Student: The target is lipoate--protein ligase from Thermoprotei: MLRKFVFKAKKGLIRVKVDANGTIHEIQITGDFFIYPEEALPLLEKKLIGTPYEKEEVKRAISSFVRENNVQMPFVTEEDFVRAIMGES

The starting design is an antibody Fv: VH: QVQLVQSGAEVKKPGASVKVSCKASGYLKIFDDIHWVRQAPGQGLEWMGYILLAFGDTNYHQNFKDRVTMTRDTSISTAYMELSRLRSDDTAVYYCARGKKSHSPYGALAPWGQGTTVTVSS VL: DIVMSQSPSSLSASVGDRVTITCKSSQSIYSLVYEKYRLAWYQQKPGKSPKLLIYWADTLDSGVPDRFSGSGSGTDFTLTISSLQPEDFATYYCQQYYNGITFGQGTKLEIK

Predicted complex (target, then binder):
């Protein structure tokens, strides 16, 4: 099931297209935010594939990804991405 | 301009294992994925799985998951595929190939290594 | 696994001919997120590794001559060579990359 979300973070905008049926099959994350290293975003999308489409599972996956890759996101938070992916305002 | 260079041909007996290497001779980013595909003589292409170089995460085709191990050593830009408990029908050319970016989790494959012939005979 | 069925299994044609090769998937391979079919075409000459020609069903890979084109919708896909050249003698494979990776069984193209 395809879902499209736009999440307005404090200093950024996160757009998500996610196709999930129990688990994430495909996901595309775009928007107006900074993420370092730049290559981190495609890798995050890839790591989310197969993750159960549930808030706590998505949160765990993103948290692990950010720590393991020393990801820096100056103006958006991990919670902003979780909310954007789950479609929460 | 990435080129993938594989280790040389191998001859093995049934029951043995083989480990094939795939070395990038250009810049191989830690975010790339390396796929392994085999081709038996006169036959088509059979996908075996991939490894994500950043973390060593793997995704194996069901037919190989209990016999294949894919690893990497990022310090020398090299991926490895090891196939255990070899049988005669594992005789094939084994290719490594890079997945195209933005095609995740699966992708079109370019470039390909030159192939490694593995012959399993009693 | 998603089965990819190619036809014909082999084909003879003359230089300058227009050639079509078809590939059919056993289920949809359409990406809702990318709005494209997850389909690729490869050329393989004897003793050589495969060479990517087309991905996303209709996108030519860099350096591939524009006489090659791809099309398709639903589960039916076509590789077309608009004017066959002597160097196009090869076996051609389609590939899906929607769920796992599977290849068609191949089409041998002979030039006469």
């Amino acid at each position: 099931m395809l879902r499209k979300f736009v999440f307005k973070a404090k200093k950024g905008l996160i757009r998500v297209k996610v196709d999930a049926n129990g688990t994430i099959h495909e996901i595309q994350i775009t928007g107006d935010f900074f993420i370092y290293p730049e290559e981190a975003l495609p890798l995050l999308e890839k790591k989310l594939i197969g993750t159960p489409y549930e808030k706590e599972e998505v949160k765990r996956a993103i948290s692990s990804f950010v720590r393991e890759n020393n990801v820096q996101m100056p103006f958006v938070t991990e919670e902003d991405f979780v909310r954007a992916i789950m479609g929460e305002s | 301009q990435v080129q993938l260079v594989q280790s040389g041909a191998e001859v093995k007996k049934p029951g043995a294992s083989v480990k094939v290497s795939c070395k990038a001779s250009g810049y191989l980013k830690i975010f790339d994925d390396i796929h392994w595909v085999r081709q038996a003589p006169g036959q088509g292409l059979e996908w075996m799985g991939y490894i994500l170089l950043a973390f060593g995460d793997t995704n194996y085709h069901q037919n190989f998951k209990d016999r294949v191990t894919m690893t990497r050593d990022t310090s020398i830009s090299t991926a490895y595929m090891e196939l255990s408990r070899l049988r005669s029908d594992d005789t094939a050319v084994y290719y490594c190939a890079r997945g195209k970016k933005s095609h995740s989790p699966y992708g079109a494959l370019a470039p390909w290594g030159q192939g490694t012939t593995v012959t399993v005979s009693s | 696994d998603i089965v990819m069925s190619q036809s014909p299994s082999s084909l003879s044609a003359s230089v300058g001919d227009r050639v079509t090769i078809t590939c059919k998937s056993s289920q949809s391979i359409y990406s809702l997120v990318y709005e494209k079919y997850r389909l690729a075409w490869y050329q393989q000459k004897p003793g050589k590794s495969p060479k990517l020609l087309i991905y996303w069903a209709d996108t030519l890979d860099s350096g591939v001559p524009d006489r090659f084109s791809g099309s398709g919708s639903g589960t039916d896909f076509t590789l077309t060579i608009s004017s066959l050249q002597p160097e196009d003698f090869a076996t051609y494979y389609c590939q899906q990359y929607y769920n796992g990776i599977t290849f068609g069984q191949g089409t041998k193209l002979e030039i006469k």

How does it sit on the target?

Tutor: Every structure and outcome here is a computed prediction, untested by experiment. Numbering runs sequentially along each chain; binder residues carry VH or VL, and unprefixed residues are the target's.

VH covers a helix, where VH D33 and VH D57 form salt bridges with K46 and K47, and VH F31 and VH F55 rest against L43. VL lies over the strands, where VL R38 and VL S31 hold E26 and VL Y98 meets H25.

Student: VL E35 only grazes K17. Assume VL E35W is introduced. Is binding predicted to drop?

Tutor: Yes, it is predicted to drop. The tryptophan merely brushes K4, so its large ring probably finds little to bury against. The start remains our reference, the best design so far.

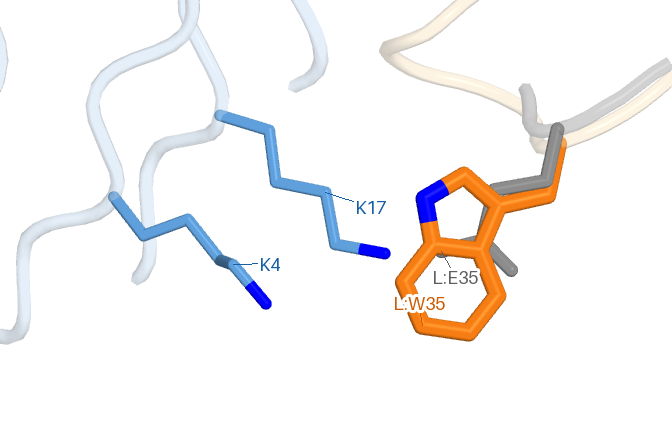
VL E35W near K4 and K17, with the old side chain gray, the new one orange and target residues blue. These views use one predicted model apiece and draw its polar contacts as dashes; only those that persist from model to model count as bonds in the text.

Student: VH L52 leans on K46. In what direction, if any, would VH L52E move binding?

Tutor: Downward, by prediction. The glutamate settles against L43 without pairing with K46, and VH F55 loses K47. A charge seems a poor substitute for leucine here.

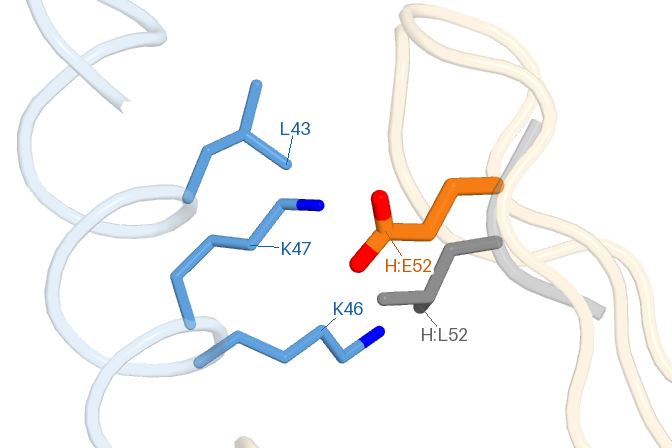
VH L52E with target L43, K46 and K47.

Student: VH F55 touches L43, K47, F65 and N69, while VH S102 has no consistent partner. Would VH F55I with VH S102D be a gain or a loss?

Tutor: A large predicted gain, and this mutant becomes the reference. The isoleucine keeps L43 and the aspartate skims K46. VH H103 now hydrogen bonds to E45, and VH P105 replaces VH S104 against K46. The third VH loop may be seated better, but neither edit can be credited alone.

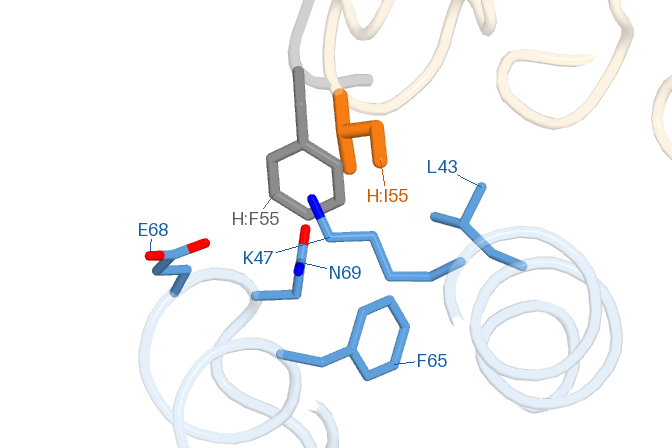
VH F55I with target L43, K47, F65, E68 and N69.

Student: VH F31 now contacts P37, E39 and L43, and VL S31 hydrogen bonds to E26. Assume VH F31I and VL S31N are introduced. Is binding predicted to drop?

Tutor: Yes, a drop is predicted. VH I31 gives up P37 but adds a backbone hydrogen bond to K46, and VL N31 still bonds to E26. The contacts don't explain the decline.

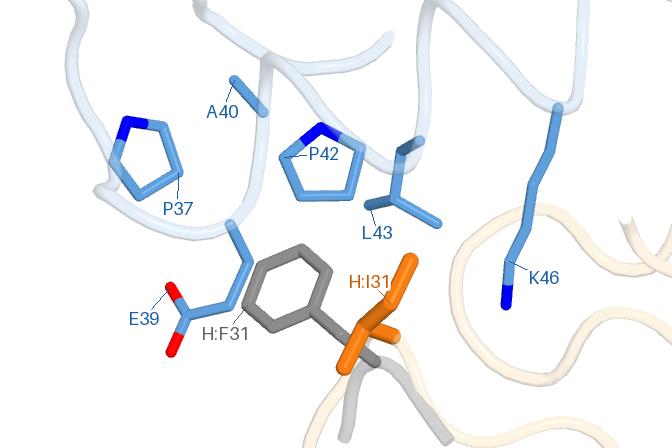
VH F31I with target P37, E39, P42, L43 and K46.

Student: VL R38 has its salt bridge to E26. Which way, if any, would VL R38I move binding?

Tutor: Sharply downward in the prediction. Isoleucine makes no lasting contact, and VH H103 loses E45 as well. E26 appears to need its positive partner.

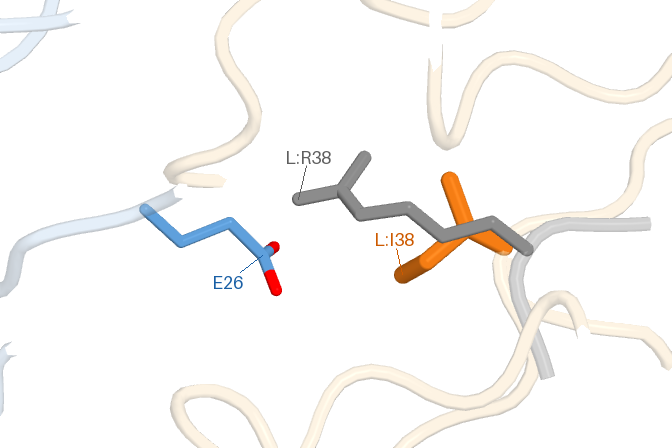
VL R38I with target E26.

Student: Back to VH F31, against P37, E39 and L43. Would VH F31S be a gain or a loss?

Tutor: A predicted gain, so the edit joins the reference. Serine hydrogen bonds to E39, fits against P42 and L43, and makes a backbone hydrogen bond to K46. VH K29 and VH I30 also reach E39. A small polar residue probably lets the whole loop settle closer.

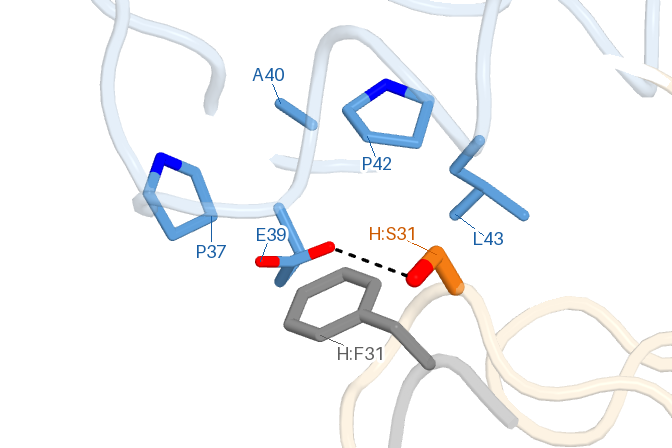
VH F31S with target P37, E39, A40, P42 and L43.

Student: VH L52 now lies against both L43 and K46. Suppose we introduce VH L52T. Is binding predicted to fall?

Tutor: Yes, it is predicted to fall. Threonine hardly reaches either residue, and VH H103 lets go of E45. The shorter side chain likely underfills the space.

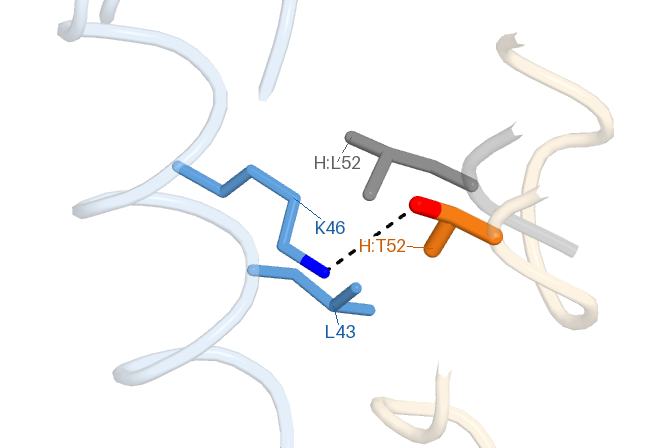
VH L52T with target L43 and K46.

Student: VH I30 touches P37 and E39, and VH S31 has its bonds to E39 and K46. In what direction would VH I30F with VH S31N move binding?

Tutor: Far downward, as modelled. Phenylalanine adds A40 and L43, but asparagine makes neither hydrogen bond, and VH H103 loses E45. Extra bulk at either position may unseat the loop.

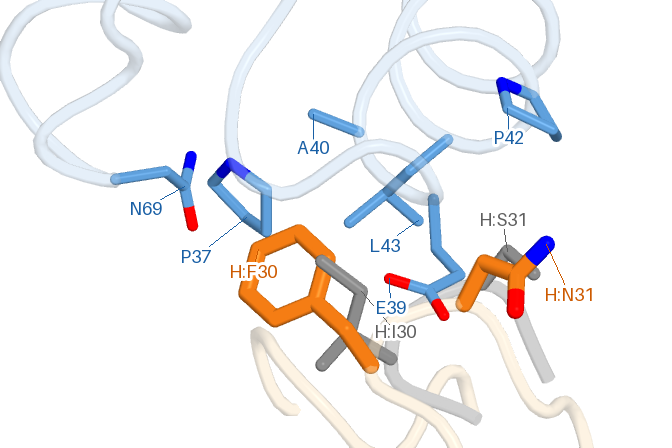
VH I30F and VH S31N with target P37, E39, A40, P42 and L43.

Student: VH S104 just brushes K46, and VL L32 rests on L2. Would VH S104R with VL L32I be a gain or a loss?

Tutor: A large predicted loss. Yet arginine forms a salt bridge with E45 and meets P42 and K46, while isoleucine keeps L2 and adds D19. These contacts offer no clear reason, and either edit could be responsible.

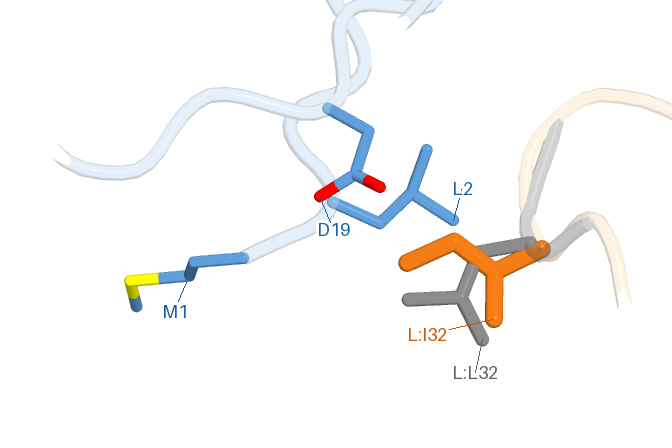
VL L32I with target M1, L2 and D19.

Student: VH L52 contacts L43 and K46, and VL Y98 lies against H25 with a backbone hydrogen bond to it. Assume VH L52N and VL Y98V go in. Is binding predicted to drop?

Tutor: Yes, it is predicted to drop steeply. Asparagine only grazes L43, and valine has no stable contact. Weakening both chains' hold at once probably accounts for it, though their shares are unknown.

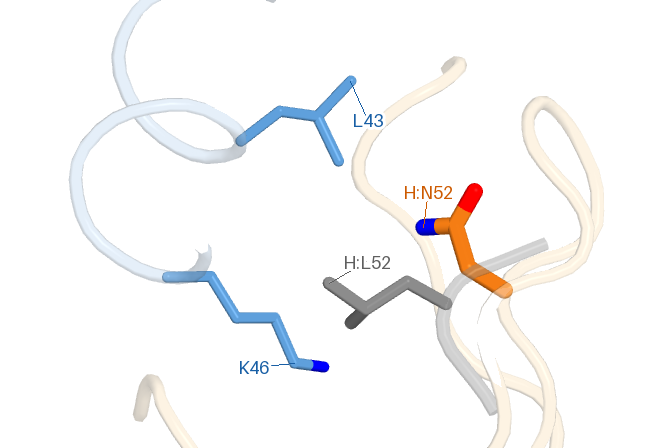
VH L52N with target L43 and K46.

Student: VH D33 pairs with K46. Where, if anywhere, would VH D33P move binding?

Tutor: Downward, by prediction. Proline scarcely meets K46, and VH L52 and VH I55 both lose L43, although VH A54 picks it up. The missing salt bridge is the likely cost, and proline's rigidity may also reshape the loop.

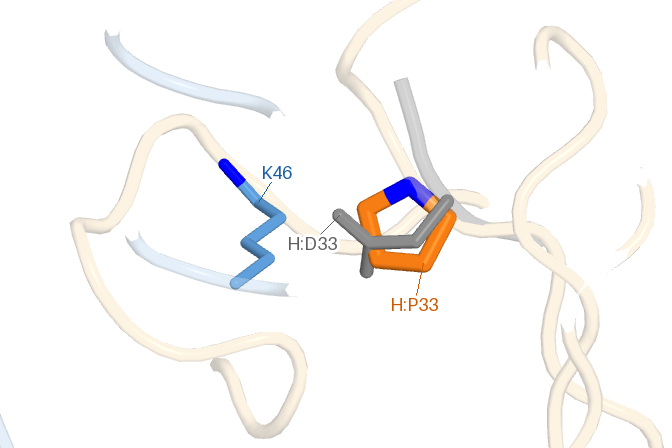
VH D33P with target K46.

Student: VH I30 sits against P37 and E39, and VL S31 bonds to E26. Would VH I30V with VL S31Y be a gain or a loss?

Tutor: A large loss is predicted. Valine falls out of contact, and VH S31 loses its bond to E39. Tyrosine touches E26 without hydrogen bonding, though its neighbors gain backbone bonds there. Either disturbed site could explain the result.

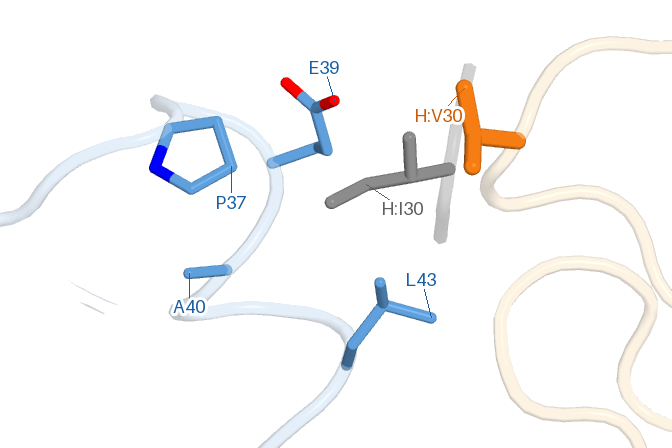
VH I30V with target P37, E39, A40 and L43.

Student: VL V33 nestles against K17 and E26. Assume VL V33Y is introduced. Is binding predicted to drop?

Tutor: Yes, a large drop is predicted. Tyrosine keeps both partners and adds a hydrogen bond to Q28, while VH I30 loses P37. That hardly explains the size of the loss, though the larger ring might shift how the Fv sits.

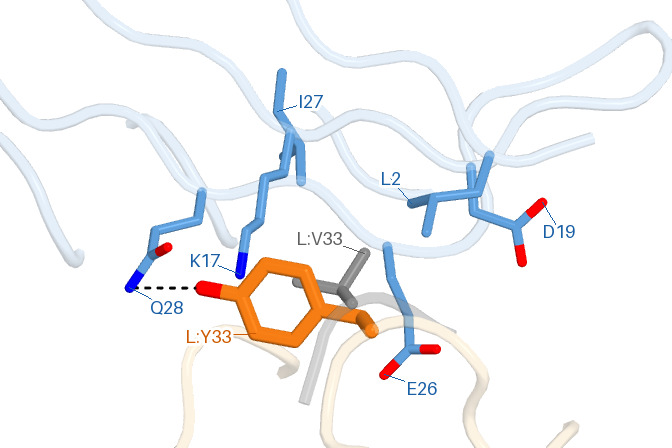
VL V33Y with target K17, E26 and Q28 and their neighbors.

Student: VH S31 bonds to E39 and K46 and touches P42 and L43. In what direction would VH S31G move binding?

Tutor: Downward, in the prediction. Glycine retains only the backbone bond to K46. This suggests that smallness is not enough, and that serine's side chain itself contributes.

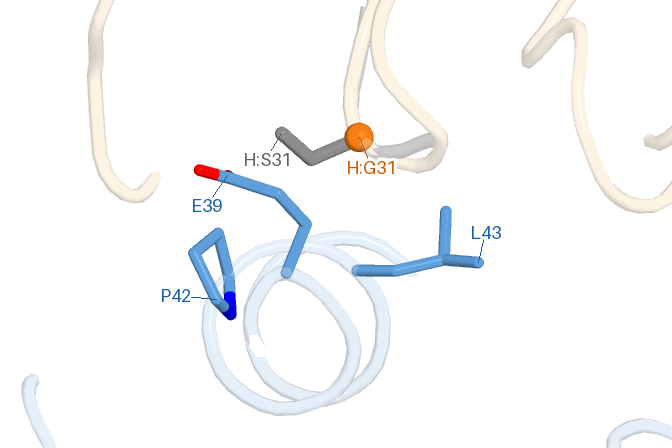
VH S31G with target E39, P42 and L43.

Student: VH K29 leans on E39, and VL Y98 holds H25. Would VH K29S with VL Y98N be a gain or a loss?

Tutor: Neither one: predicted binding stays about level, and the reference stands. Serine hydrogen bonds to E39, while asparagine keeps the backbone bond to H25 and adds another hydrogen bond to it. Polar contacts may replace the lost packing, or the edits may offset each other.

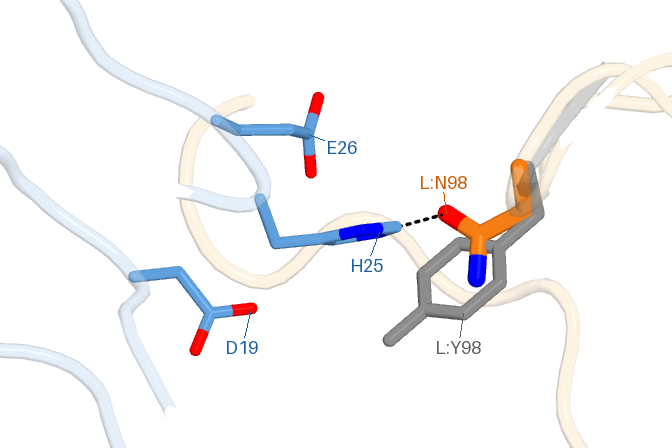
VL Y98N with target D19, H25 and E26.

Student: Take VL Y98 again, with its backbone bond to H25. If VL Y98H goes in alone, is binding predicted to drop?

Tutor: Yes, it is expected to drop. Histidine only skims H25 and E26. VH K101 gains a salt bridge with E39, but VH H103 loses E45 and VH L52 loses L43. The backbone bond may matter more than a ring, since asparagine keeps it while valine and histidine do not.

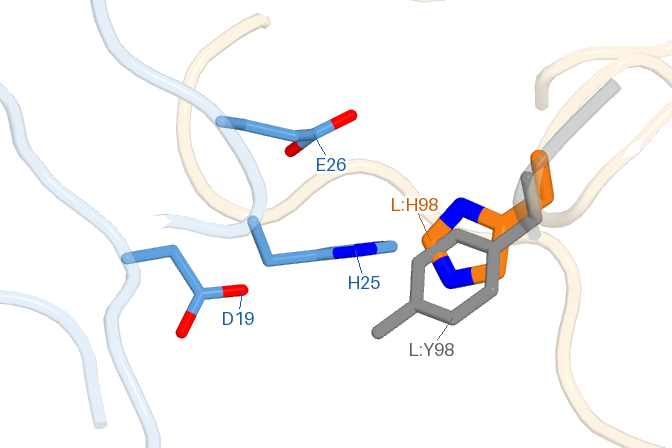
VL Y98H with target D19, H25 and E26.

Student: Which design ranks best overall?

Tutor: The one carrying VH F31S, VH F55I and VH S102D, with VL unchanged. It is predicted to bind far better than the start, and its interface is modelled with confidence.

Its sequence is: VH: QVQLVQSGAEVKKPGASVKVSCKASGYLKISDDIHWVRQAPGQGLEWMGYILLAIGDTNYHQNFKDRVTMTRDTSISTAYMELSRLRSDDTAVYYCARGKKDHSPYGALAPWGQGTTVTVSS VL: DIVMSQSPSSLSASVGDRVTITCKSSQSIYSLVYEKYRLAWYQQKPGKSPKLLIYWADTLDSGVPDRFSGSGSGTDFTLTISSLQPEDFATYYCQQYYNGITFGQGTKLEIK

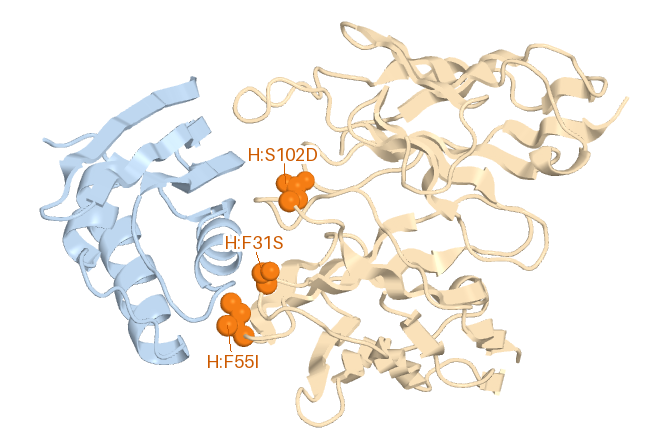
The whole final complex, with the target pale blue, the binder pale orange and side chains that differ from the start as orange spheres.

Student: So what does this target want from a binder?

Tutor: The predictions favor complementary charges on both patches: VL R38 for E26, and VH D33 for K46. VH D57 also pairs with K47, though no mutant tests it.

Along the helix, they favor a small hydrogen-bonding serine at VH 31 facing E39, and leucine at VH 52 against L43 and K46. VH I30 covers P37 and E39, although it is only ever changed alongside another residue. VH I55 and VH D102 are favored as a pair, and the bond from VH H103 to E45 that arrives with them disappears in several poorer mutants.

On the strands, they favor compact valine over tyrosine at VL 33, and a residue at VL 98 that preserves the backbone bond to H25.

They argue against removing the tested salt bridges, putting polar residues at VH 52, or placing large rings at VL 33 and VL 35. Extra contacts alone are a poor guide, since several bulkier mutants touch more of the target yet are predicted to bind less well.